# Designing a minibinder against a Streptomyces ATP-binding protein

Our target was an ATP-binding protein from Streptomyces.

Target sequence: MPEAVRTARYDATAALSEYRLDPESAFGGTVLLVVSELVANAVRHAADRSPTVDVTLAVGAGQLVVGVADADPRLPDLSPHMMGRGLRTVADLARAYDGALSAEPAVRGSGKVVLARFVIPDGVGPF

Starting binder: MEVRRRNEGDRRIVRAIAPNRAGEPVPTLFVRYKGDPDAADDDDDDDEAIQRIADRVRPVIPR

This is the structural model for those sequences.
Amino acid sequence: MPEAVRTARYDATAALSEYRLDPESAFGGTVLLVVSELVANAVRHAADRSPTVDVTLAVGAGQLVVGVADADPRLPDLSPHMMGRGLRTVADLARAYDGALSAEPAVRGSGKVVLARFVIPDGVGPF
Amino acid sequence: MEVRRRNEGDRRIVRAIAPNRAGEPVPTLFVRYKGDPDAADDDDDDDEAIQRIADRVRPVIPR
Repeated sequence: MPEAVRTARYDATAALSEYRLDPESAFGGTVLLVVSELVANAVRHAADRSPTVDVTLAVGAGQLVVGVADADPRLPDLSPHMMGRGLRTVADLARAYDGALSAEPAVRGSGKVVLARFVIPDGVGPF
Repeated sequence: MEVRRRNEGDRRIVRAIAPNRAGEPVPTLFVRYKGDPDAADDDDDDDEAIQRIADRVRPVIPR
């Protein structure tokens, strides 16, 4: 599972390129960092409790959403006092692009999804 | 929903274009990373995960 962080960054880079969002732009680099931080968080906190980590990335309506899911239903405490450094970094980056960090239970199973939402800046891609 | 699925041994990759709640097409990537590449993988839930994230890429009016 430790390779999942590097592999997820690689898969996200390919997806951004396919969506014509430059992975070397400031925004693209931000998204890749967020993917890396969320996957690392999931691997650390769910290591013995989740056999898989799921990454989703969706682009539309001028927005980009990253979701990272695992089978551990315990939601992270997203209060500023309680967040670890990785999640705080994600929350700060999402806010910089008029978005937010959130977490919610999985709809049809056990587990949770941690979500980061961004408004895509003008001129970055056609989206 | 247009969907392409691919297994790469240690991960399952799904590329999709799913409609959001407004009916707009949303390109979506789903990847499942497995701790044990030989473990059984339940393939039935990727469509729901894809649809859930596609539904979030529309303007939300903050109130």

Every structure and outcome here came from a model's predictions, and none was measured in an experiment.

## P27→L/G35→A/A39→V/D46→I

In silico, the P27→L/G35→A/A39→V/D46→I candidate's affinity improved over the starting design. Like the proline before it, L27 lay against the target's Y19 and made a backbone hydrogen bond with its V59. A35 kept the backbone bond to target P51, V39 only grazed that area, and I46 stayed off the interface. These contacts hardly explained the gain, but all four mutations were carried forward.

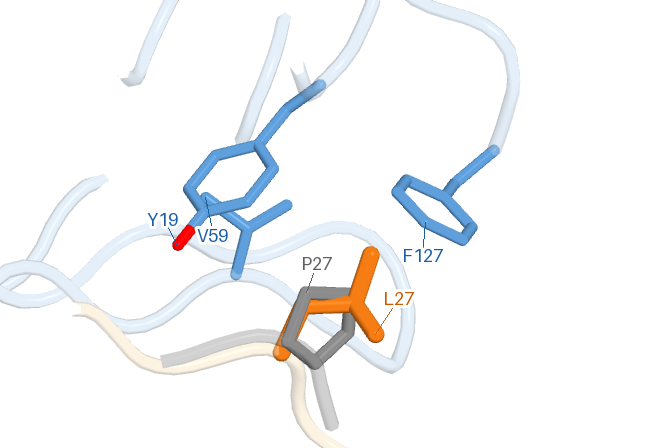
P27→L beside target Y19, V59 and F127, with the old side chain gray, the new one orange and target residues blue. In every panel, a dashed line is a polar contact in that particular model; some don't hold up in repeat predictions, and the text doesn't count them.

## L29→F/A49→Q/R52→S

The predicted binding outcome for L29→F/A49→Q/R52→S, against the best design so far, was a wash. On the binder's third strand, F29 still met target A15 and also reached D11. On its helix, Q49 gained a hydrogen bond to target D54, while S52 gave up a salt bridge to target E104. Perhaps these effects cancelled; nothing was kept.

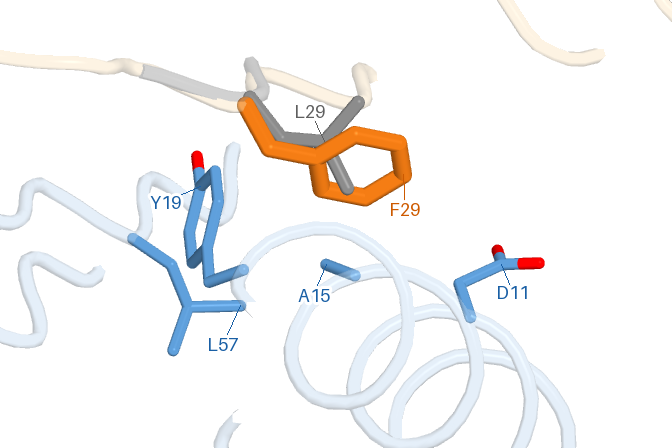
L29→F with target D11, A15, Y19 and L57.

## K34→S/D45→N/R56→Q

For K34→S/D45→N/R56→Q, the model flagged a possible large loss of affinity. S34 nearly let go of target T52, and neutral N45 lost the salt bridge to target R108. Q56 traded the target's E104 and L115 for backbone bonds to P105 and V107. Three charges vanished together, so we could not blame any one of them.

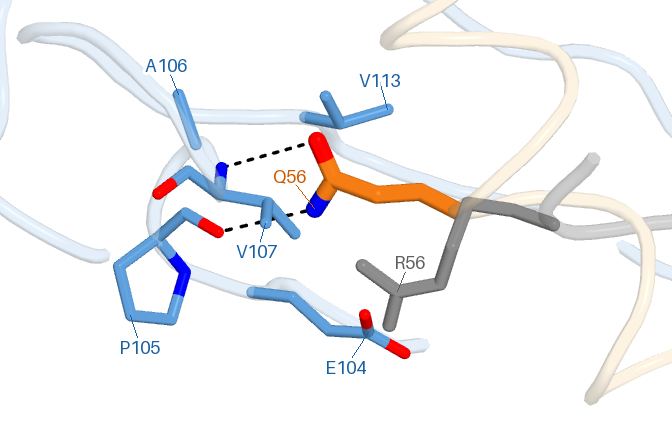
R56→Q near target E104, P105 and V107, with the old binder laid onto the new pose.

## L27→P/A35→G/R58→D

With L27→P/A35→G/R58→D, engagement with the target was likely preserved, and the best design so far stood. Restoring proline and glycine left their contacts intact, while D58 lost a backbone bond to target Q63. This suggested that L27 and A35 were not essential to the earlier gain.

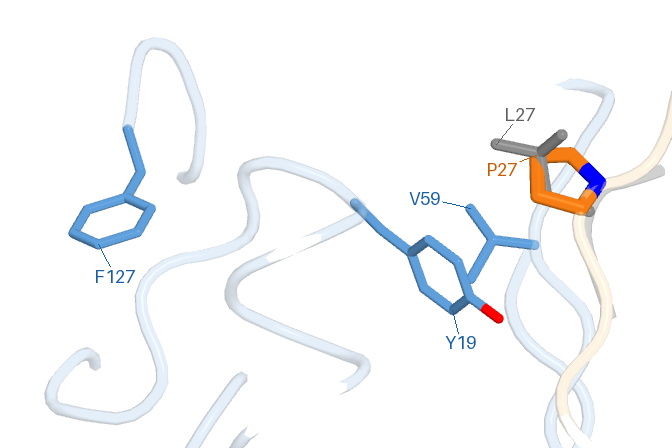
L27→P beside target Y19, V59 and F127.

## R15→K/Y33→F/R58→Q

Carrying R15→K/Y33→F/R58→Q, the binder was predicted to attach about as firmly as the best design so far, which stayed in place. K15 retained the salt bridge to target E18, and Q58 the backbone bond to target Q63. F33 lost the hydrogen bond to target D11, but its ring still nestled among A4, T7, A8 and V55. The hydroxyl therefore looked dispensable.

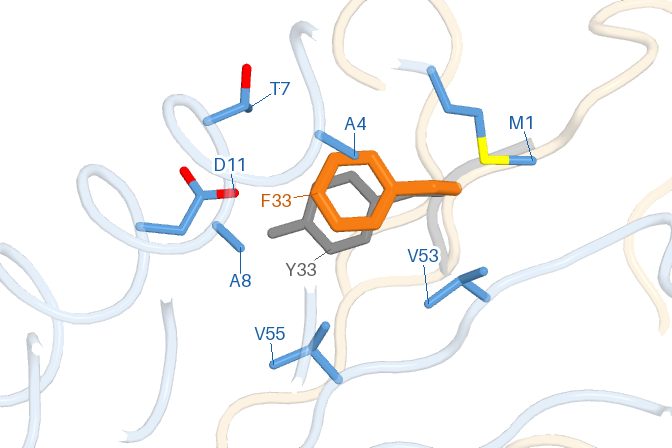
Y33→F among target A4, T7, A8, D11 and V55.

## V26→R/F30→Y/E48→R

Under V26→R/F30→Y/E48→R, modelled binding was far worse. R48 turned a salt bridge with target R108 into a meeting of positive charges, a plausible penalty. R26 left target A58 for a backbone bond to V59, and Y30 added a hydrogen bond to target D54. Elsewhere, the binder's R11 and R15 lost their salt bridges, so the damage may have been widespread.

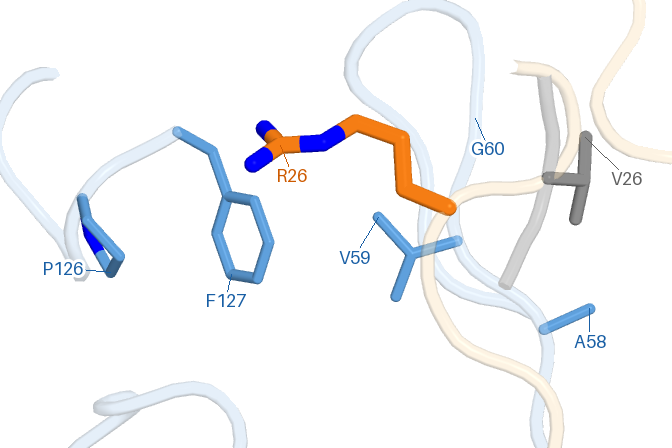
V26→R near target A58, V59 and G60.

## N20→M/F30→Y/V60→N

In silico, the N20→M/F30→Y/V60→N candidate's affinity fell far below that of the best design so far. M20 and N60 lost only faint contacts. Y30 again hydrogen-bonded to target D54, but the binder's strand seemed to slip: its V26 took over the bond to target V59, and its T28 replaced L27 against target Y19. An extra hydrogen bond evidently guaranteed nothing.

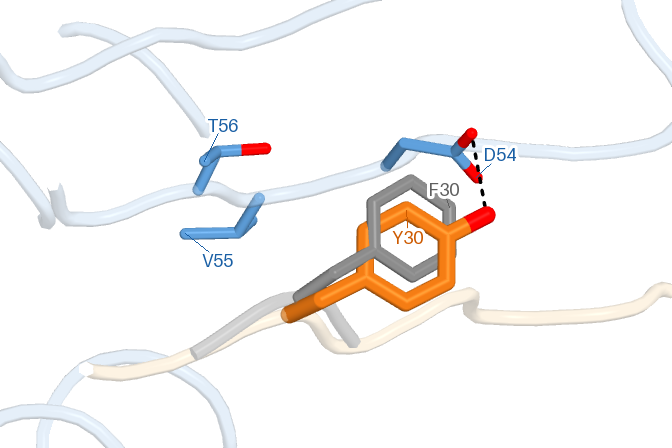
F30→Y beside target D54, V55 and T56.

## L27→P/T28→I/A35→G/E48→L

For L27→P/T28→I/A35→G/E48→L, the computed binding outcome was a draw with the best design so far, and nothing was adopted. P27 and I28 maintained the contacts with target Y19 and A58, while G35 lost its bond to target P51. L48 gave up the salt bridge but rested against target V107 and R108. Position 48 apparently could do without a negative charge.

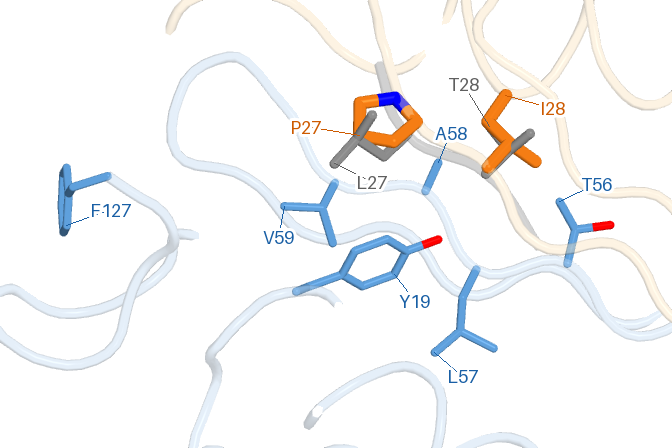
L27→P and T28→I near target Y19, A58 and V59.

## T28→V/L29→F/A49→Q

The prediction for T28→V/L29→F/A49→Q flagged a possible affinity gain, and this candidate became the best design so far. Again F29 spread across target D11 and A15, and Q49 hydrogen-bonded to target D54. V28 loosened the contact with target A58, although valine generally suits a strand. Unlike the earlier candidate with F29 and Q49, this one had V28 and retained R52, and either could have made the difference.

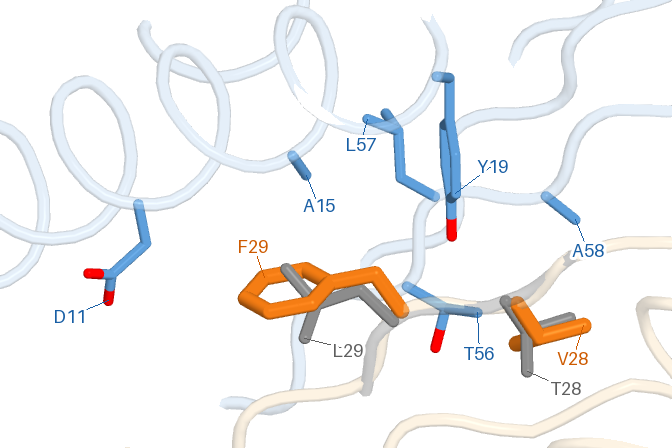
L29→F and T28→V with target D11, A15, Y19 and A58.

## D45→S/E48→L/R56→E

With D45→S/E48→L/R56→E, the binder's engagement was expected to hold level, so we kept none of these. S45 and L48 still leaned on target R108, though the salt bridge from 48 was gone. Reversing the charge at 56 swapped salt-bridge partners, from target E104 to target R117. With both charges nearby, this patch seemed able to accept either sign.

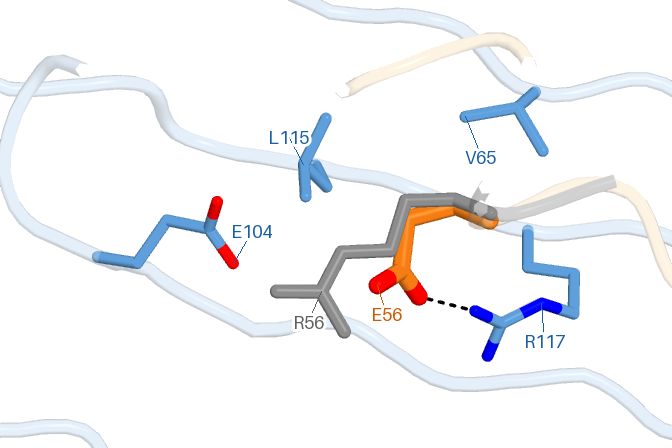
R56→E among target V65, E104, L115 and R117.

## V31→A/Y33→F/V57→Q

Carrying V31→A/Y33→F/V57→Q, the binder held on with about equal firmness in the model, and the best design so far remained. A31 kept its bond to target V55, which needed only backbone atoms. F33 again gave up target D11 while keeping its ring in place. Q57 exchanged contact with target G60 for contact and a hydrogen bond with A58.

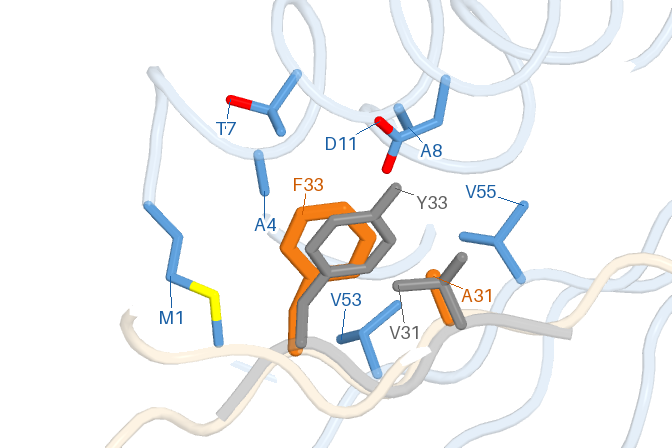
Y33→F and V31→A near target T7, A8, D11 and V55.

## F29→L/V31→P/Y33→L

Under F29→L/V31→P/Y33→L, predicted binding was much worse. L29, present in earlier designs, shifted from target D11 toward E18 and Y19. L33 lost target T7 and D11. P31 retained a backbone bond to target V55, but proline has no amide hydrogen to donate and fits poorly within a strand. A distorted strand, the missing ring at 33, or both could have been responsible.

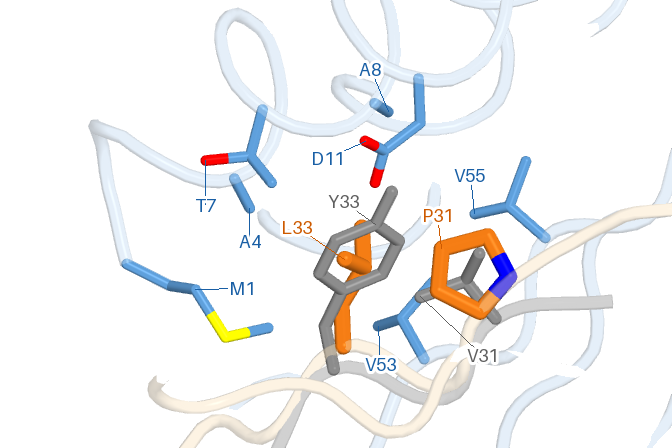
Y33→L and V31→P near target T7, A8, D11 and V55.

## L27→K/E48→A/R52→A

In silico, the L27→K/E48→A/R52→A candidate's affinity was on par with the best design so far, which we retained. K27 lay against target Y19 much as leucine had, probably using its hydrocarbon stem. The alanines gave up salt bridges to target R108 and E104, suggesting that those pairings contributed little.

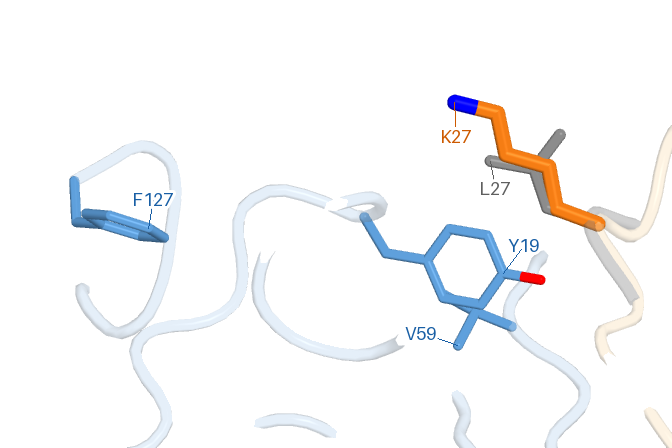
L27→K beside target Y19, V59 and F127.

## D10→N/E24→Q/R56→S

The predicted outcome for D10→N/E24→Q/R56→S was a gain in binding, and all three were carried forward. N10 stayed clear of the target, and Q24, like the glutamate, just brushed its A61. S56 lost target E104 and L115, keeping only the backbone bond to R117. The contacts did not explain this gain, though they argued against R56 being essential.

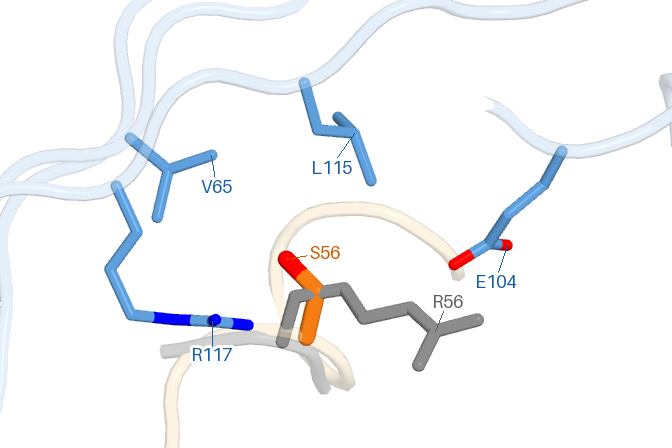
R56→S among target V65, E104, L115 and R117.

## R15→H/Q49→R/R52→K

The model flagged R15→H/Q49→R/R52→K as possibly making no difference to affinity, and none was kept. H15 lost the salt bridge to target E18, R49 replaced a hydrogen bond to target D54 with a salt bridge, and K52 still paired with target E104. Rearranging these polar contacts brought no apparent benefit.

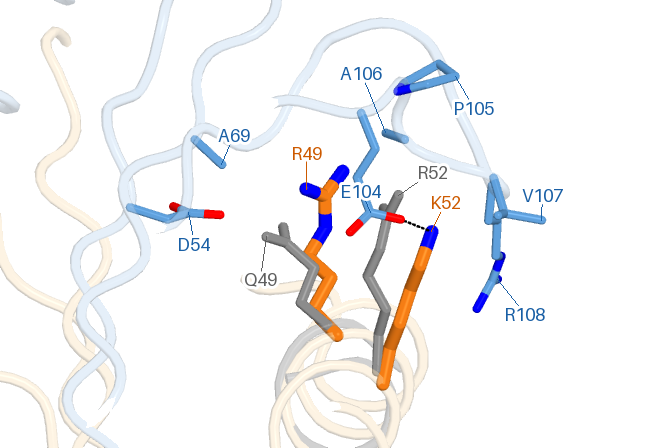
R52→K and Q49→R near target D54, E104 and V107.

## V26→Q/V28→E/E48→S

With V26→Q/V28→E/E48→S, engagement was predicted to be severely impaired. Q26 lost target A58, E28 moved against it, and S48 shifted from target R108 to V107. Since leucine and alanine had been tolerated at 48, the likelier cause was replacing two strand valines with polar residues beside a nonpolar patch.

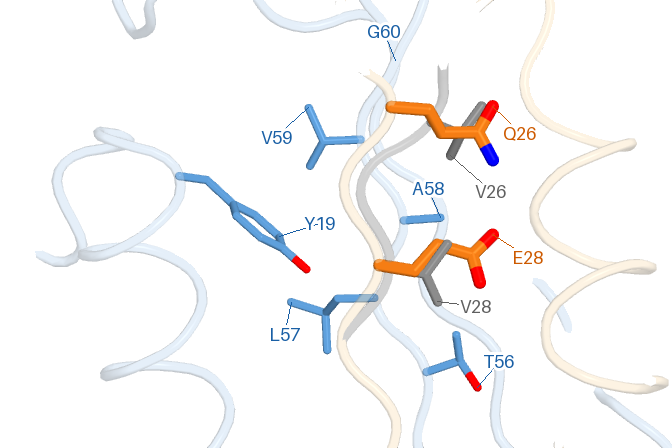
V28→E and V26→Q near target Y19, T56, A58 and V59.

## N20→M/Y33→F/K34→I/P59→Q

Carrying N20→M/Y33→F/K34→I/P59→Q, the binder was expected to attach far less firmly. F33 behaved as it had when tolerated, I34 mostly released target T52, Q59 lost a glancing contact with target Q63, and M20 made none. Changes at 20 and 34 had each accompanied a large loss before, so both were suspects, though neither was isolated.

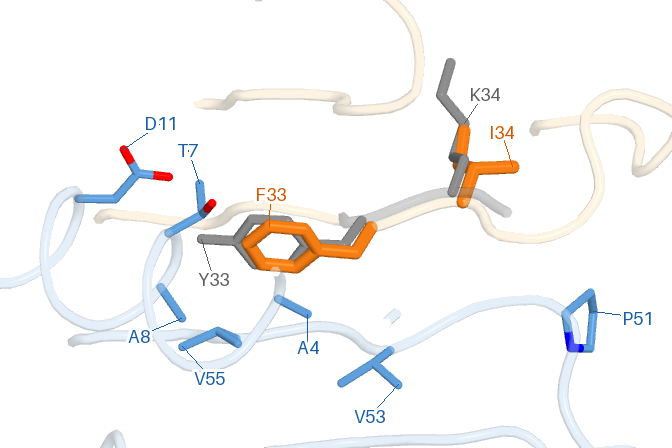
Y33→F and K34→I near target T7, A8, D11 and P51.

## R15→T/L27→F/R52→F

Under R15→T/L27→F/R52→F, computed binding was essentially unaffected, so the best design so far stood. T15 dropped the salt bridge to target E18, while F27 reached target F127 as well as Y19. F52 replaced its polar bonds with contact along target E104, V107 and V113. The added aromatic surface may merely have offset what was lost.

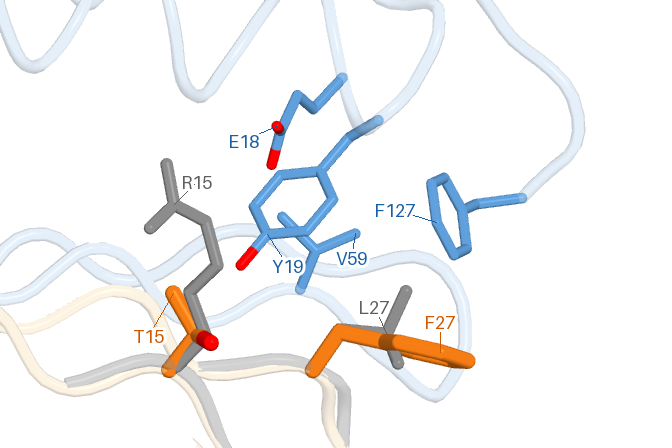
L27→F and R15→T near target E18, Y19, V59 and F127.

## D44→W/I53→Q/R58→V

In silico, the D44→W/I53→Q/R58→V candidate's affinity declined relative to the best design so far. W44 found no lasting partner, and V58 kept the backbone bond to target Q63. Q53 hydrogen-bonded to target T56 but lost L115. Putting an amide against that largely nonpolar sheet surface was a plausible cause.

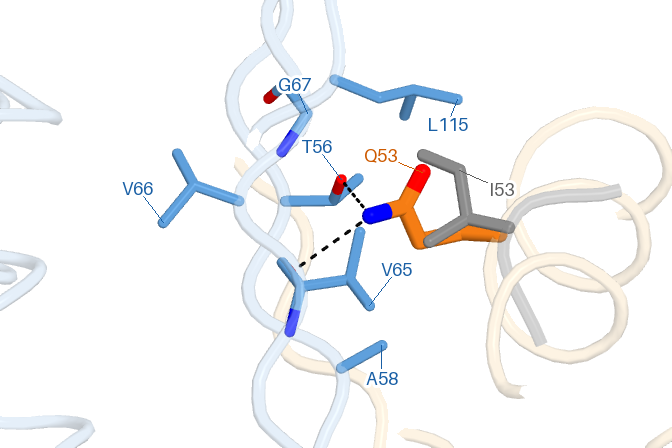
I53→Q among target T56, A58, V65 and L115.

## The overall best design

The best candidate combined P27→L/G35→A/A39→V/D46→I, T28→V/L29→F/A49→Q and D10→N/E24→Q/R56→S. It was predicted to bind far better than the starting design, and its modelled interface was a confident one.

Final binder: MEVRRRNEGNRRIVRAIAPNRAGQPVLVFFVRYKADPDVADDDDDIDEQIQRIADSVRPVIPR

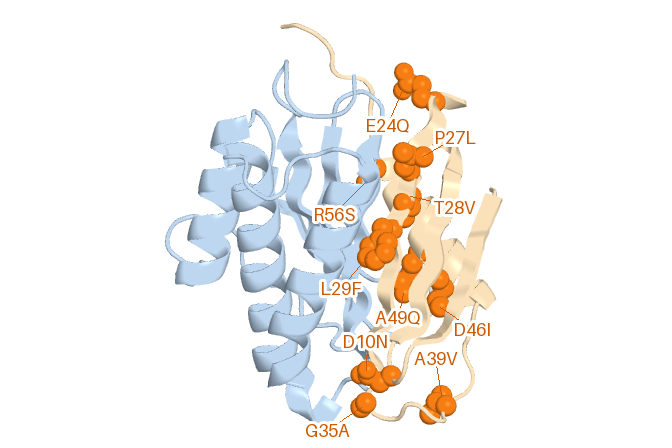
The final complex, with the target pale blue, the binder pale orange and side chains that differ from the start as orange spheres.

## What this target wants from a binder

Above all, the predictions favored a strand paired with the edge of the target's sheet, with binder positions 27, 29, 31, 33 and 35 bonding to the backbone of target V59, L57, V55, V53 and P51. They favored an aromatic ring at 33, with or without a hydroxyl, and a large hydrophobic residue at 29, both facing the target's helix. Valine suited 26 and 28, and phenylalanine suited 30. Position 27 accepted varied side chains that could lie against target Y19.

On the binder's helix, the favored design had isoleucine at 53 against target T56 and L115, a polar partner for target D54 at 49, and serine at 56. The salt bridges from binder positions 15, 48, 52 and 56 appeared replaceable.

Because mutations always came in groups, the warnings remain inferences. The predictions argued against proline at 31, polar replacements for V26, V28 or I53, tyrosine at 30, leucine at 33, and arginine at 48 facing target R108. They also favored leaving the binder's N20 and K34 alone.